# A minibinder interface with a bacterial nucleotidyltransferase domain

The starting design was a 67-residue helical minibinder that rested its first and third helices against a bacterial nucleotidyltransferase domain-containing protein. All structures and binding outcomes described here were predicted by computation, and none was measured.

Target sequence: MNRAEVVETLRQRLDGVLAVYLFGSVARGTAGPDSDVDLAVLVAGKAEPLALWDVAAGLAQQLGREVDLVDLRAASTVMQYQIITTGERLWALDAQAALYESFILSEKTALDTDRAGLLADIARTGRVYGEAARPPAAQPPHDHPDDHDDEHAPR

Starting binder sequence: MTSRERRKARVRANMERAAREGRLGDREAMERAFAEEFSDLDPPSARFTQPLQLFLGFADEYLEANQ

Backbone model:
Amino acid sequence: MNRAEVVETLRQRLDGVLAVYLFGSVARGTAGPDSDVDLAVLVAGKAEPLALWDVAAGLAQQLGREVDLVDLRAASTVMQYQIITTGERLWALDAQAALYESFILSEKTALDTDRAGLLADIARTGRVYGEAARPPAAQPPHDHPDDHDDEHAPR
Amino acid sequence: MTSRERRKARVRANMERAAREGRLGDREAMERAFAEEFSDLDPPSARFTQPLQLFLGFADEYLEANQ
């Protein structure tokens, strides 16, 4: 996959691109020859979802592989964290991407702190509440993304 | 029709069902409607994020057109 060509296409087709990320199996080096290409963009303004879909379709034709293109700002904190820590930043316009990455790291750290209290409570009770609660596959102590709270009952 | 176009068409149809059932509204309502339509997806992945992006884009167009 020609990374520079992908970046150039994204910069030409989208306005206000601040950074481009490659993530998923291709970035981790675990991809097969037919694996999907997972890309994220950070843009200055609003990244229109249907525009992202159309650009991804063009990239898919260009690369001969399925392409998923996500708006980094619109992704969950967990997904943002995975993209910046396990992926590869292919290009950045200036320091704004690094600043946004620092913000993501701060949000994830605070989320993990709050969630540690919840997971500890589940471990003490031995119960998993509803389908919204985390499955018991990861036993305590365990960090997961969630809210910023001191140790107390969920709200 | 390609696999990609089939996925787009499914997301649009699911959004239209949510609209007919009065489940569209603010961002939280739309995310809830999406989760109800795609309840078996695993949230933190590109495969979950991109269908949500499409759903929100279609919902925004629908709400603007029916203003």

Helix 1 of the binder lay beside the target helix bearing W53. Binder R4 leaned on target W53, A56 and A57 and hydrogen-bonded to the backbone of target W53 and V67. Binder R4 and R7 formed salt bridges with target E66, while binder K8 lay against target W53.

Binder P44, in the loop before helix 3, met target V78. Along helix 3, binder A46 nestled against target F23, D38 and D68, binder R47 paired with target D36, and binder T49 touched target V70. Binder Q50 reached target W53 and D68, while binder Q53 rested on target V70 and hydrogen-bonded to the flanking backbone at L69 and D71. Farther on, binder L54 met target W53, and binder F58 and E61 met target L50.

## Helix 2, its adjoining loop and helix 1

The predicted verdict on R27P was essentially unchanged binding. This helix 2 arginine had only grazed target A74, and proline made no lasting target contact, so there was probably little to lose. The starting design was retained.

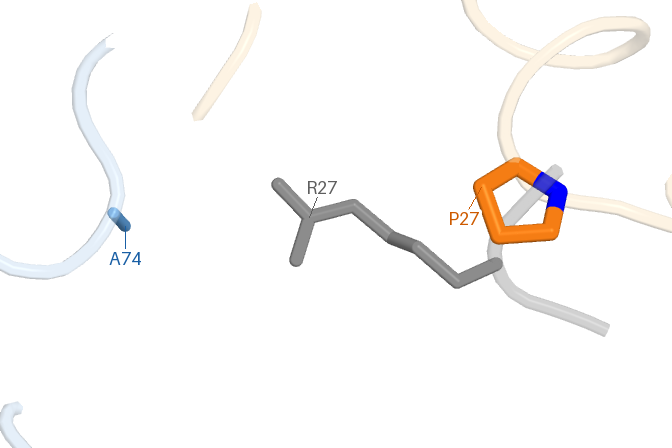
Binder mutation R27P beside target A74, with the old side chain in gray, the new one in orange and the target residue in blue. Throughout, dashed lines are the polar contacts of just the one model drawn; the text counts only contacts that most of the models share.

Predicted affinity for the D26S variant rose sharply, making it the best design so far. Neither aspartate nor serine at this loop position held a steady contact with the target, and binder Q53 lost its packing against target V70, so the contacts did not explain the gain. Removing a negative charge may have suited the acidic binding site, or serine may have suited the loop.

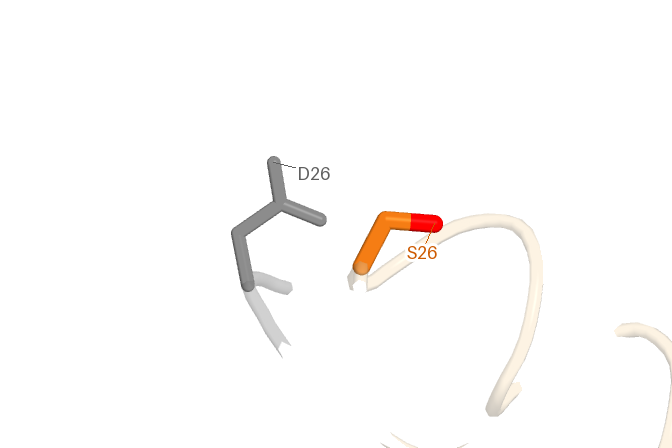
Binder mutation D26S, with no target residue near enough to be drawn.

The modelled interaction of the R4H variant kept roughly the strength of the D26S design. In helix 1, histidine still touched target A57 but gave up arginine's packing against target W53 and A56, its salt bridge to E66 and its hydrogen bond to the V67 backbone. Why these losses cost so little was unclear. The mutation was not adopted.

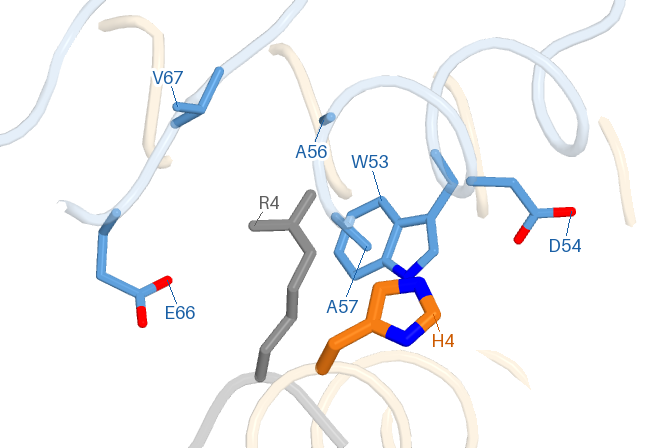
Binder mutation R4H among target W53, D54, A56, A57, E66 and V67.

## Along helix 3

Between the best design so far and its A46G variant, the better predicted binder was the existing design. Alanine, at the start of helix 3, had fitted against target F23, D38 and D68, whereas glycine merely brushed target M79. Binder Q53 picked up contact with target P49 and a hydrogen bond to the target L69 backbone, apparently without compensating. Removing the methyl group probably sacrificed useful packing and may have loosened the helix.

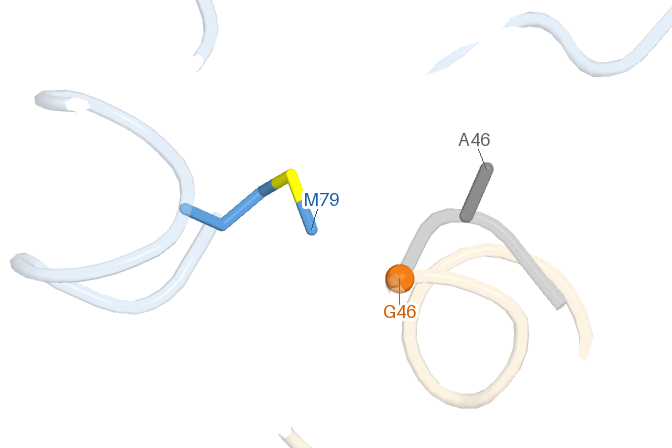
Binder mutation A46G near target M79, with the previous binder overlaid on the new pose.

Following A46Y, the binder was predicted to hold the target more weakly. Tyrosine kept contact with target F23 and reached M79, but lost the target strand residues D38 and D68. The ring may have been too large to settle where the methyl group had sat, and alanine stayed.

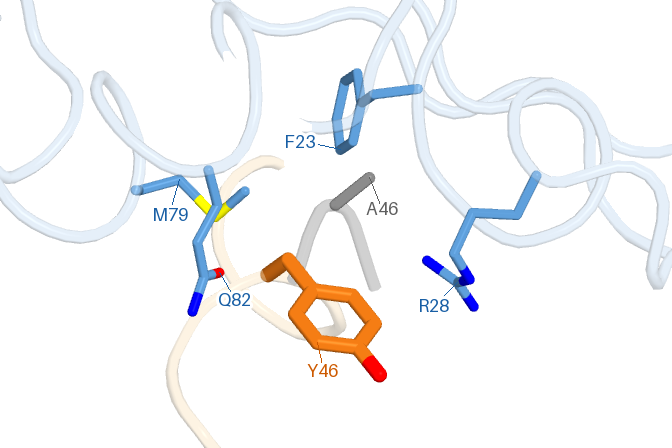
Binder mutation A46Y with target F23, R28, M79 and Q82, the previous binder overlaid on the new pose.

For G57N, the computed verdict was reduced binding. Glycine, farther along helix 3, had only skimmed target P49 and L50. Asparagine pressed against P49, while binder E61 lost its packing with target L50. A side chain here may have hindered the close approach of the binder and target helices, and the mutation was set aside.

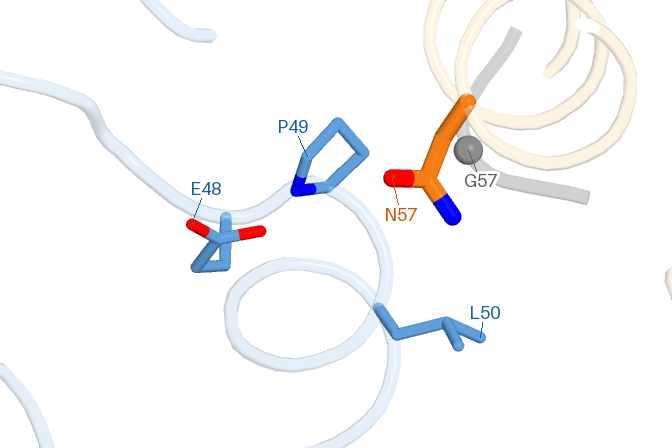
Binder mutation G57N facing target E48, P49 and L50.

Predicted affinity for the Q50A variant rose by a wide margin, and D26S+Q50A became the best design so far. Glutamine had extended from helix 3 to target W53 and D68, of which alanine retained only D68. However, binder P51 now lay against target W53, and binder K8 formed a salt bridge with target D54. The small, helix-favoring side chain plausibly let its neighbors seat better and avoided the cost of burying a polar amide.

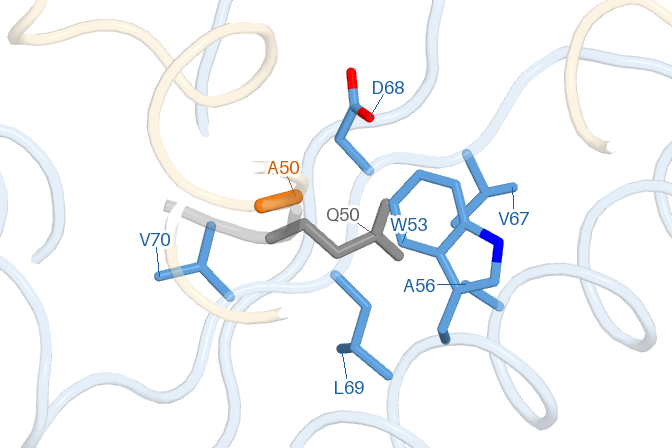
Binder mutation Q50A with target W53, A56, V67, D68, L69 and V70.

The modelled interaction of the G57Y variant lost strength against D26S+Q50A. Tyrosine turned glycine's glancing contact with target P49 and L50 into real packing. Binder S3 also gained a hydrogen bond to target E66, and binder R4 a salt bridge to target D68. In exchange, binder A46 parted from target D68 and binder F58 from target L50. As with asparagine, added bulk seemed to disturb the seating of helix 3, and glycine was kept.

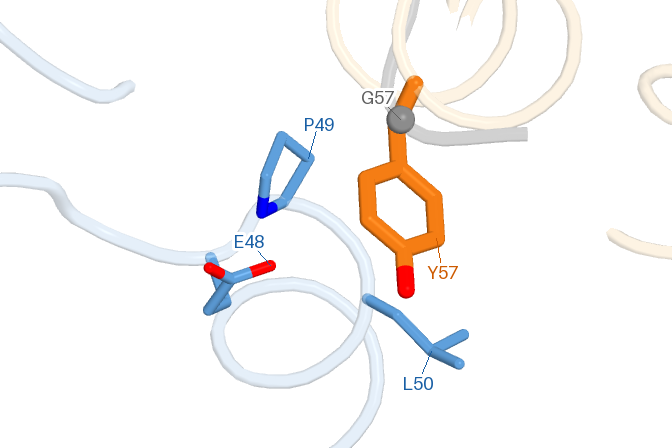
Binder mutation G57Y facing target E48, P49 and L50.

## Helix 1 and the target helix bearing W53

When R4H was made on D26S+Q50A, the better predicted binder of the two was the variant. Histidine preserved arginine's packing against target W53, A56 and A57 and its hydrogen bond to the target V67 backbone. Where arginine had bonded to the backbone of target W53, histidine bonded to that residue through its own backbone, and binder S3 gained a hydrogen bond to target E66.

The same mutation had been neutral, with histidine far less engaged, while binder position 50 was glutamine. This suggested that Q50A allowed the compact ring to fit. R4H+D26S+Q50A was carried forward.

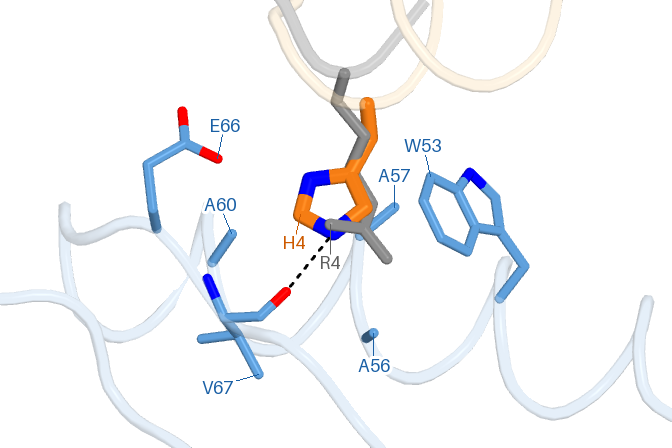
Binder mutation R4H among target W53, A56, A57, A60, E66 and V67.

## The start of helix 3 and the loop before it

Following S45T, the binder was expected to bind about as strongly as before. Serine and threonine at this loop position both made only marginal contact with target M79, so the extra methyl group appeared to add little. Serine remained.

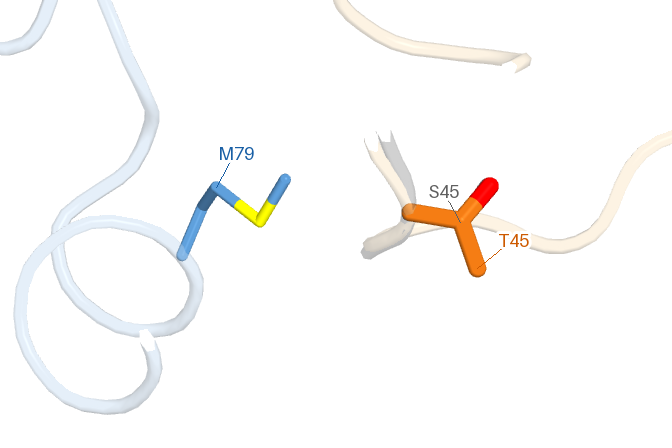
Binder mutation S45T beside target M79.

The prediction for A46K was reduced binding, and it was not kept. Alanine's fit against target F23 and D38 gave way to faint contact with target D38 and M79, and neighboring binder R47 lost its salt bridge to target D36. Although a positive charge might seem suited to these aspartates, the long lysine formed no salt bridge and probably fitted the space poorly.

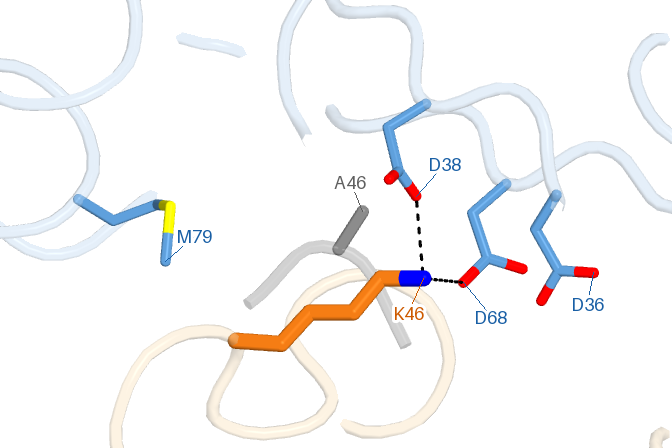
Binder mutation A46K with target D36, D38, D68 and M79, the previous binder overlaid on the new pose.

Predicted affinity for the R47V variant fell steeply. Arginine had reached from helix 3 to pair with D36 in a target loop, whereas valine only grazed target D68. A short, uncharged side chain could not replace that salt bridge, whose loss was the likeliest cause. Arginine was retained.

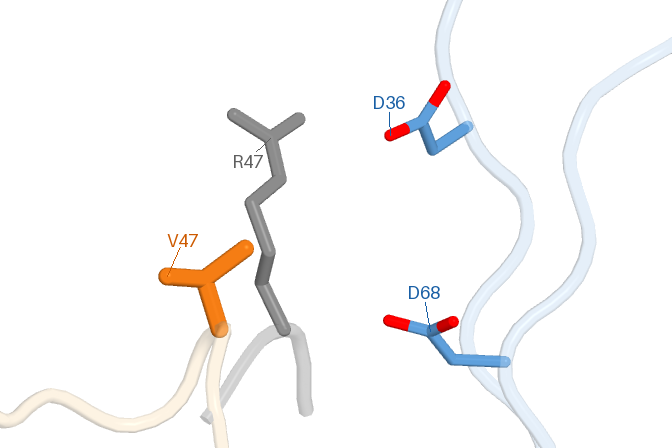
Binder mutation R47V with target D36 and D68.

The computed interaction of the S39R variant was much weaker than that of the best design so far. Neither residue at this loop position touched the target consistently, yet the binder adopted a different pose. Direct contacts offered no explanation, although an altered loop conformation was possible. The variant was dropped.

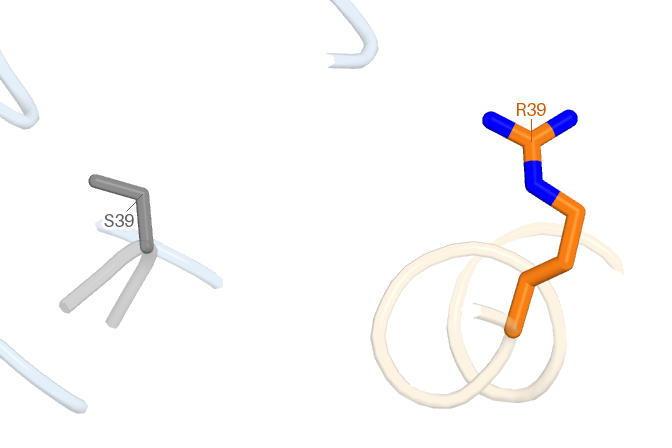
Binder mutation S39R, with the previous binder overlaid on the new pose and no target residue near enough to be drawn.

Of the best design so far and its A46I variant, neither was clearly the better predicted binder. Isoleucine preserved alanine's contacts with target F23 and D38 and added target D68 and V70. Binder R47 also gained packing against target D36 and a salt bridge with target D38. The site thus seemed to accept a branched aliphatic group, but the added contacts brought no evident advantage, and alanine stayed.

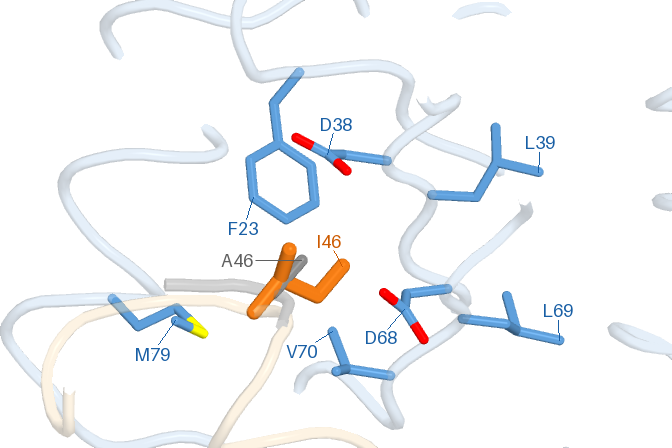
Binder mutation A46I among target F23, D38, L39, D68, L69, V70 and M79.

## The target-facing side of helix 3

Following Q53E, the binder was predicted to bind far more weakly. Glutamine had rested against target D71 and hydrogen-bonded to its backbone, but glutamate lost these interactions and touched target P49 instead. A charged carboxylate cannot donate a hydrogen bond as an amide can, and it was probably also repelled by the target aspartate. Glutamine was kept.

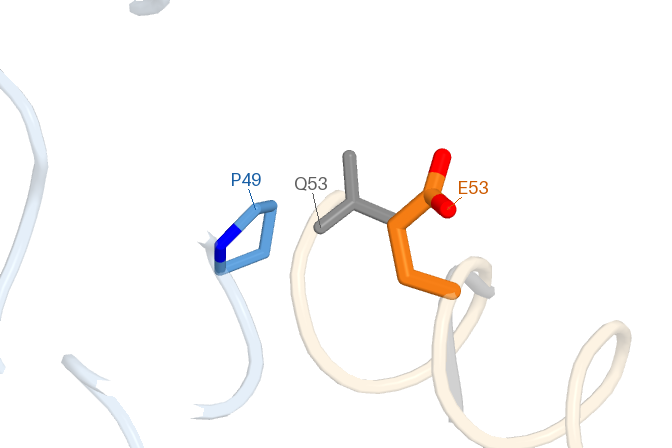
Binder mutation Q53E near target P49, with the previous binder overlaid on the new pose.

The modelled verdict on A50Y was greatly reduced binding, so alanine remained. Where alanine had met only target D68, tyrosine spread across target W53, A56, D68 and L69. Binder H4 exchanged its backbone hydrogen bond to target W53 for a side-chain one and lost its bond to the target V67 backbone. Binder Q53 lost its packing against target D71, although binder E61 regained target L50. Together with Q50A, this implied that larger residues here crowded the surrounding interface.

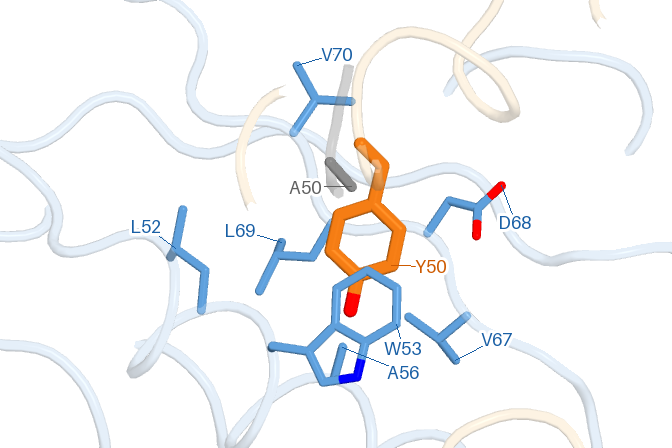
Binder mutation A50Y among target L52, W53, A56, V67, D68, L69 and V70.

Predicted affinity for the E61D variant stayed about the same, and it was not adopted. Glutamate, toward the far end of helix 3, had only brushed target L50, and the shorter aspartate made no persistent contact. Binder F58 also lost its packing with target L50, suggesting that this edge of the interface tolerated some loosening.

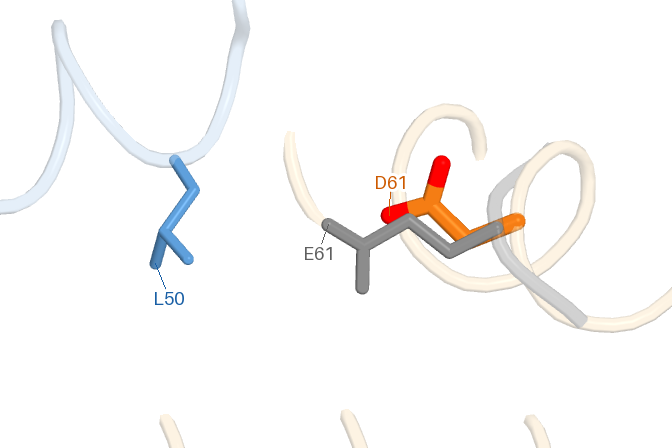
Binder mutation E61D beside target L50.

The modelled interaction of the A46W variant lost strength against the best design so far. Like tyrosine, tryptophan lay against target F23 and M79 but gave up alanine's contact with target D38. The pose also shifted, consistent with a ring too bulky for the site, and the variant was set aside.

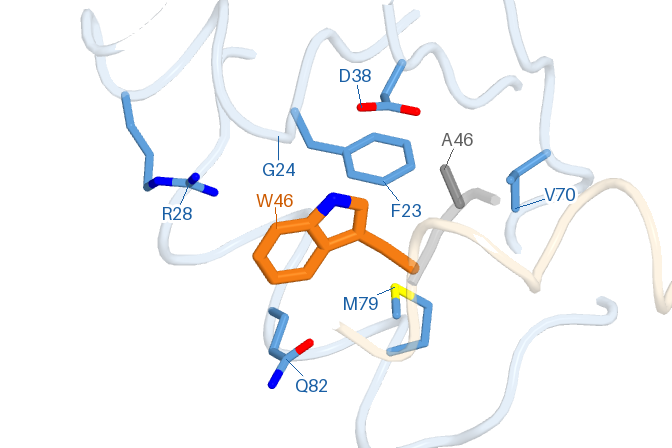
Binder mutation A46W among target F23, G24, R28, D38, V70, M79 and Q82.

## The interface as a whole

The best design overall was R4H+D26S+Q50A, which had a confidently modelled interface and was predicted to bind far better than the starting design.

Final binder sequence: MTSHERRKARVRANMERAAREGRLGSREAMERAFAEEFSDLDPPSARFTAPLQLFLGFADEYLEANQ

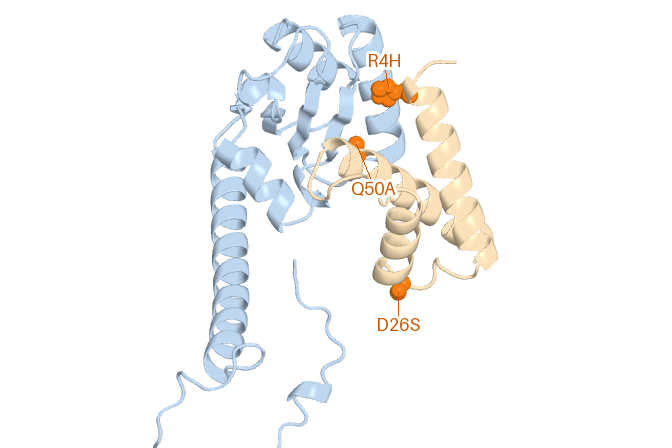
The whole final complex, with the target in pale blue, the binder in pale orange and the side chains changed by R4H+D26S+Q50A as orange spheres.

The predictions favored a binder that surrounded target W53, here with H4, R7, K8, P51 and L54, and offered complementary polar groups to the nearby acidic surface. Arginine at binder position 47, paired with target D36, and glutamine at position 53, bonded to the target D71 backbone, appeared especially important. Binder R7 bridged to target E66 and D68, and binder K8 to target D54, although neither was varied.

Close fit mattered more in these models than added contact. They favored alanine at binder position 50, glycine at 57, and alanine or isoleucine at 46, where those residues met both target F23 and D38. Histidine was preferred at binder position 4 once position 50 was small, and serine was preferred to aspartate at 26. The predictions argued against glycine, lysine or large aromatic rings at binder position 46, bulk at 50 or 57, a short hydrophobic residue at 47, a negative charge at 53, and arginine at loop position 39.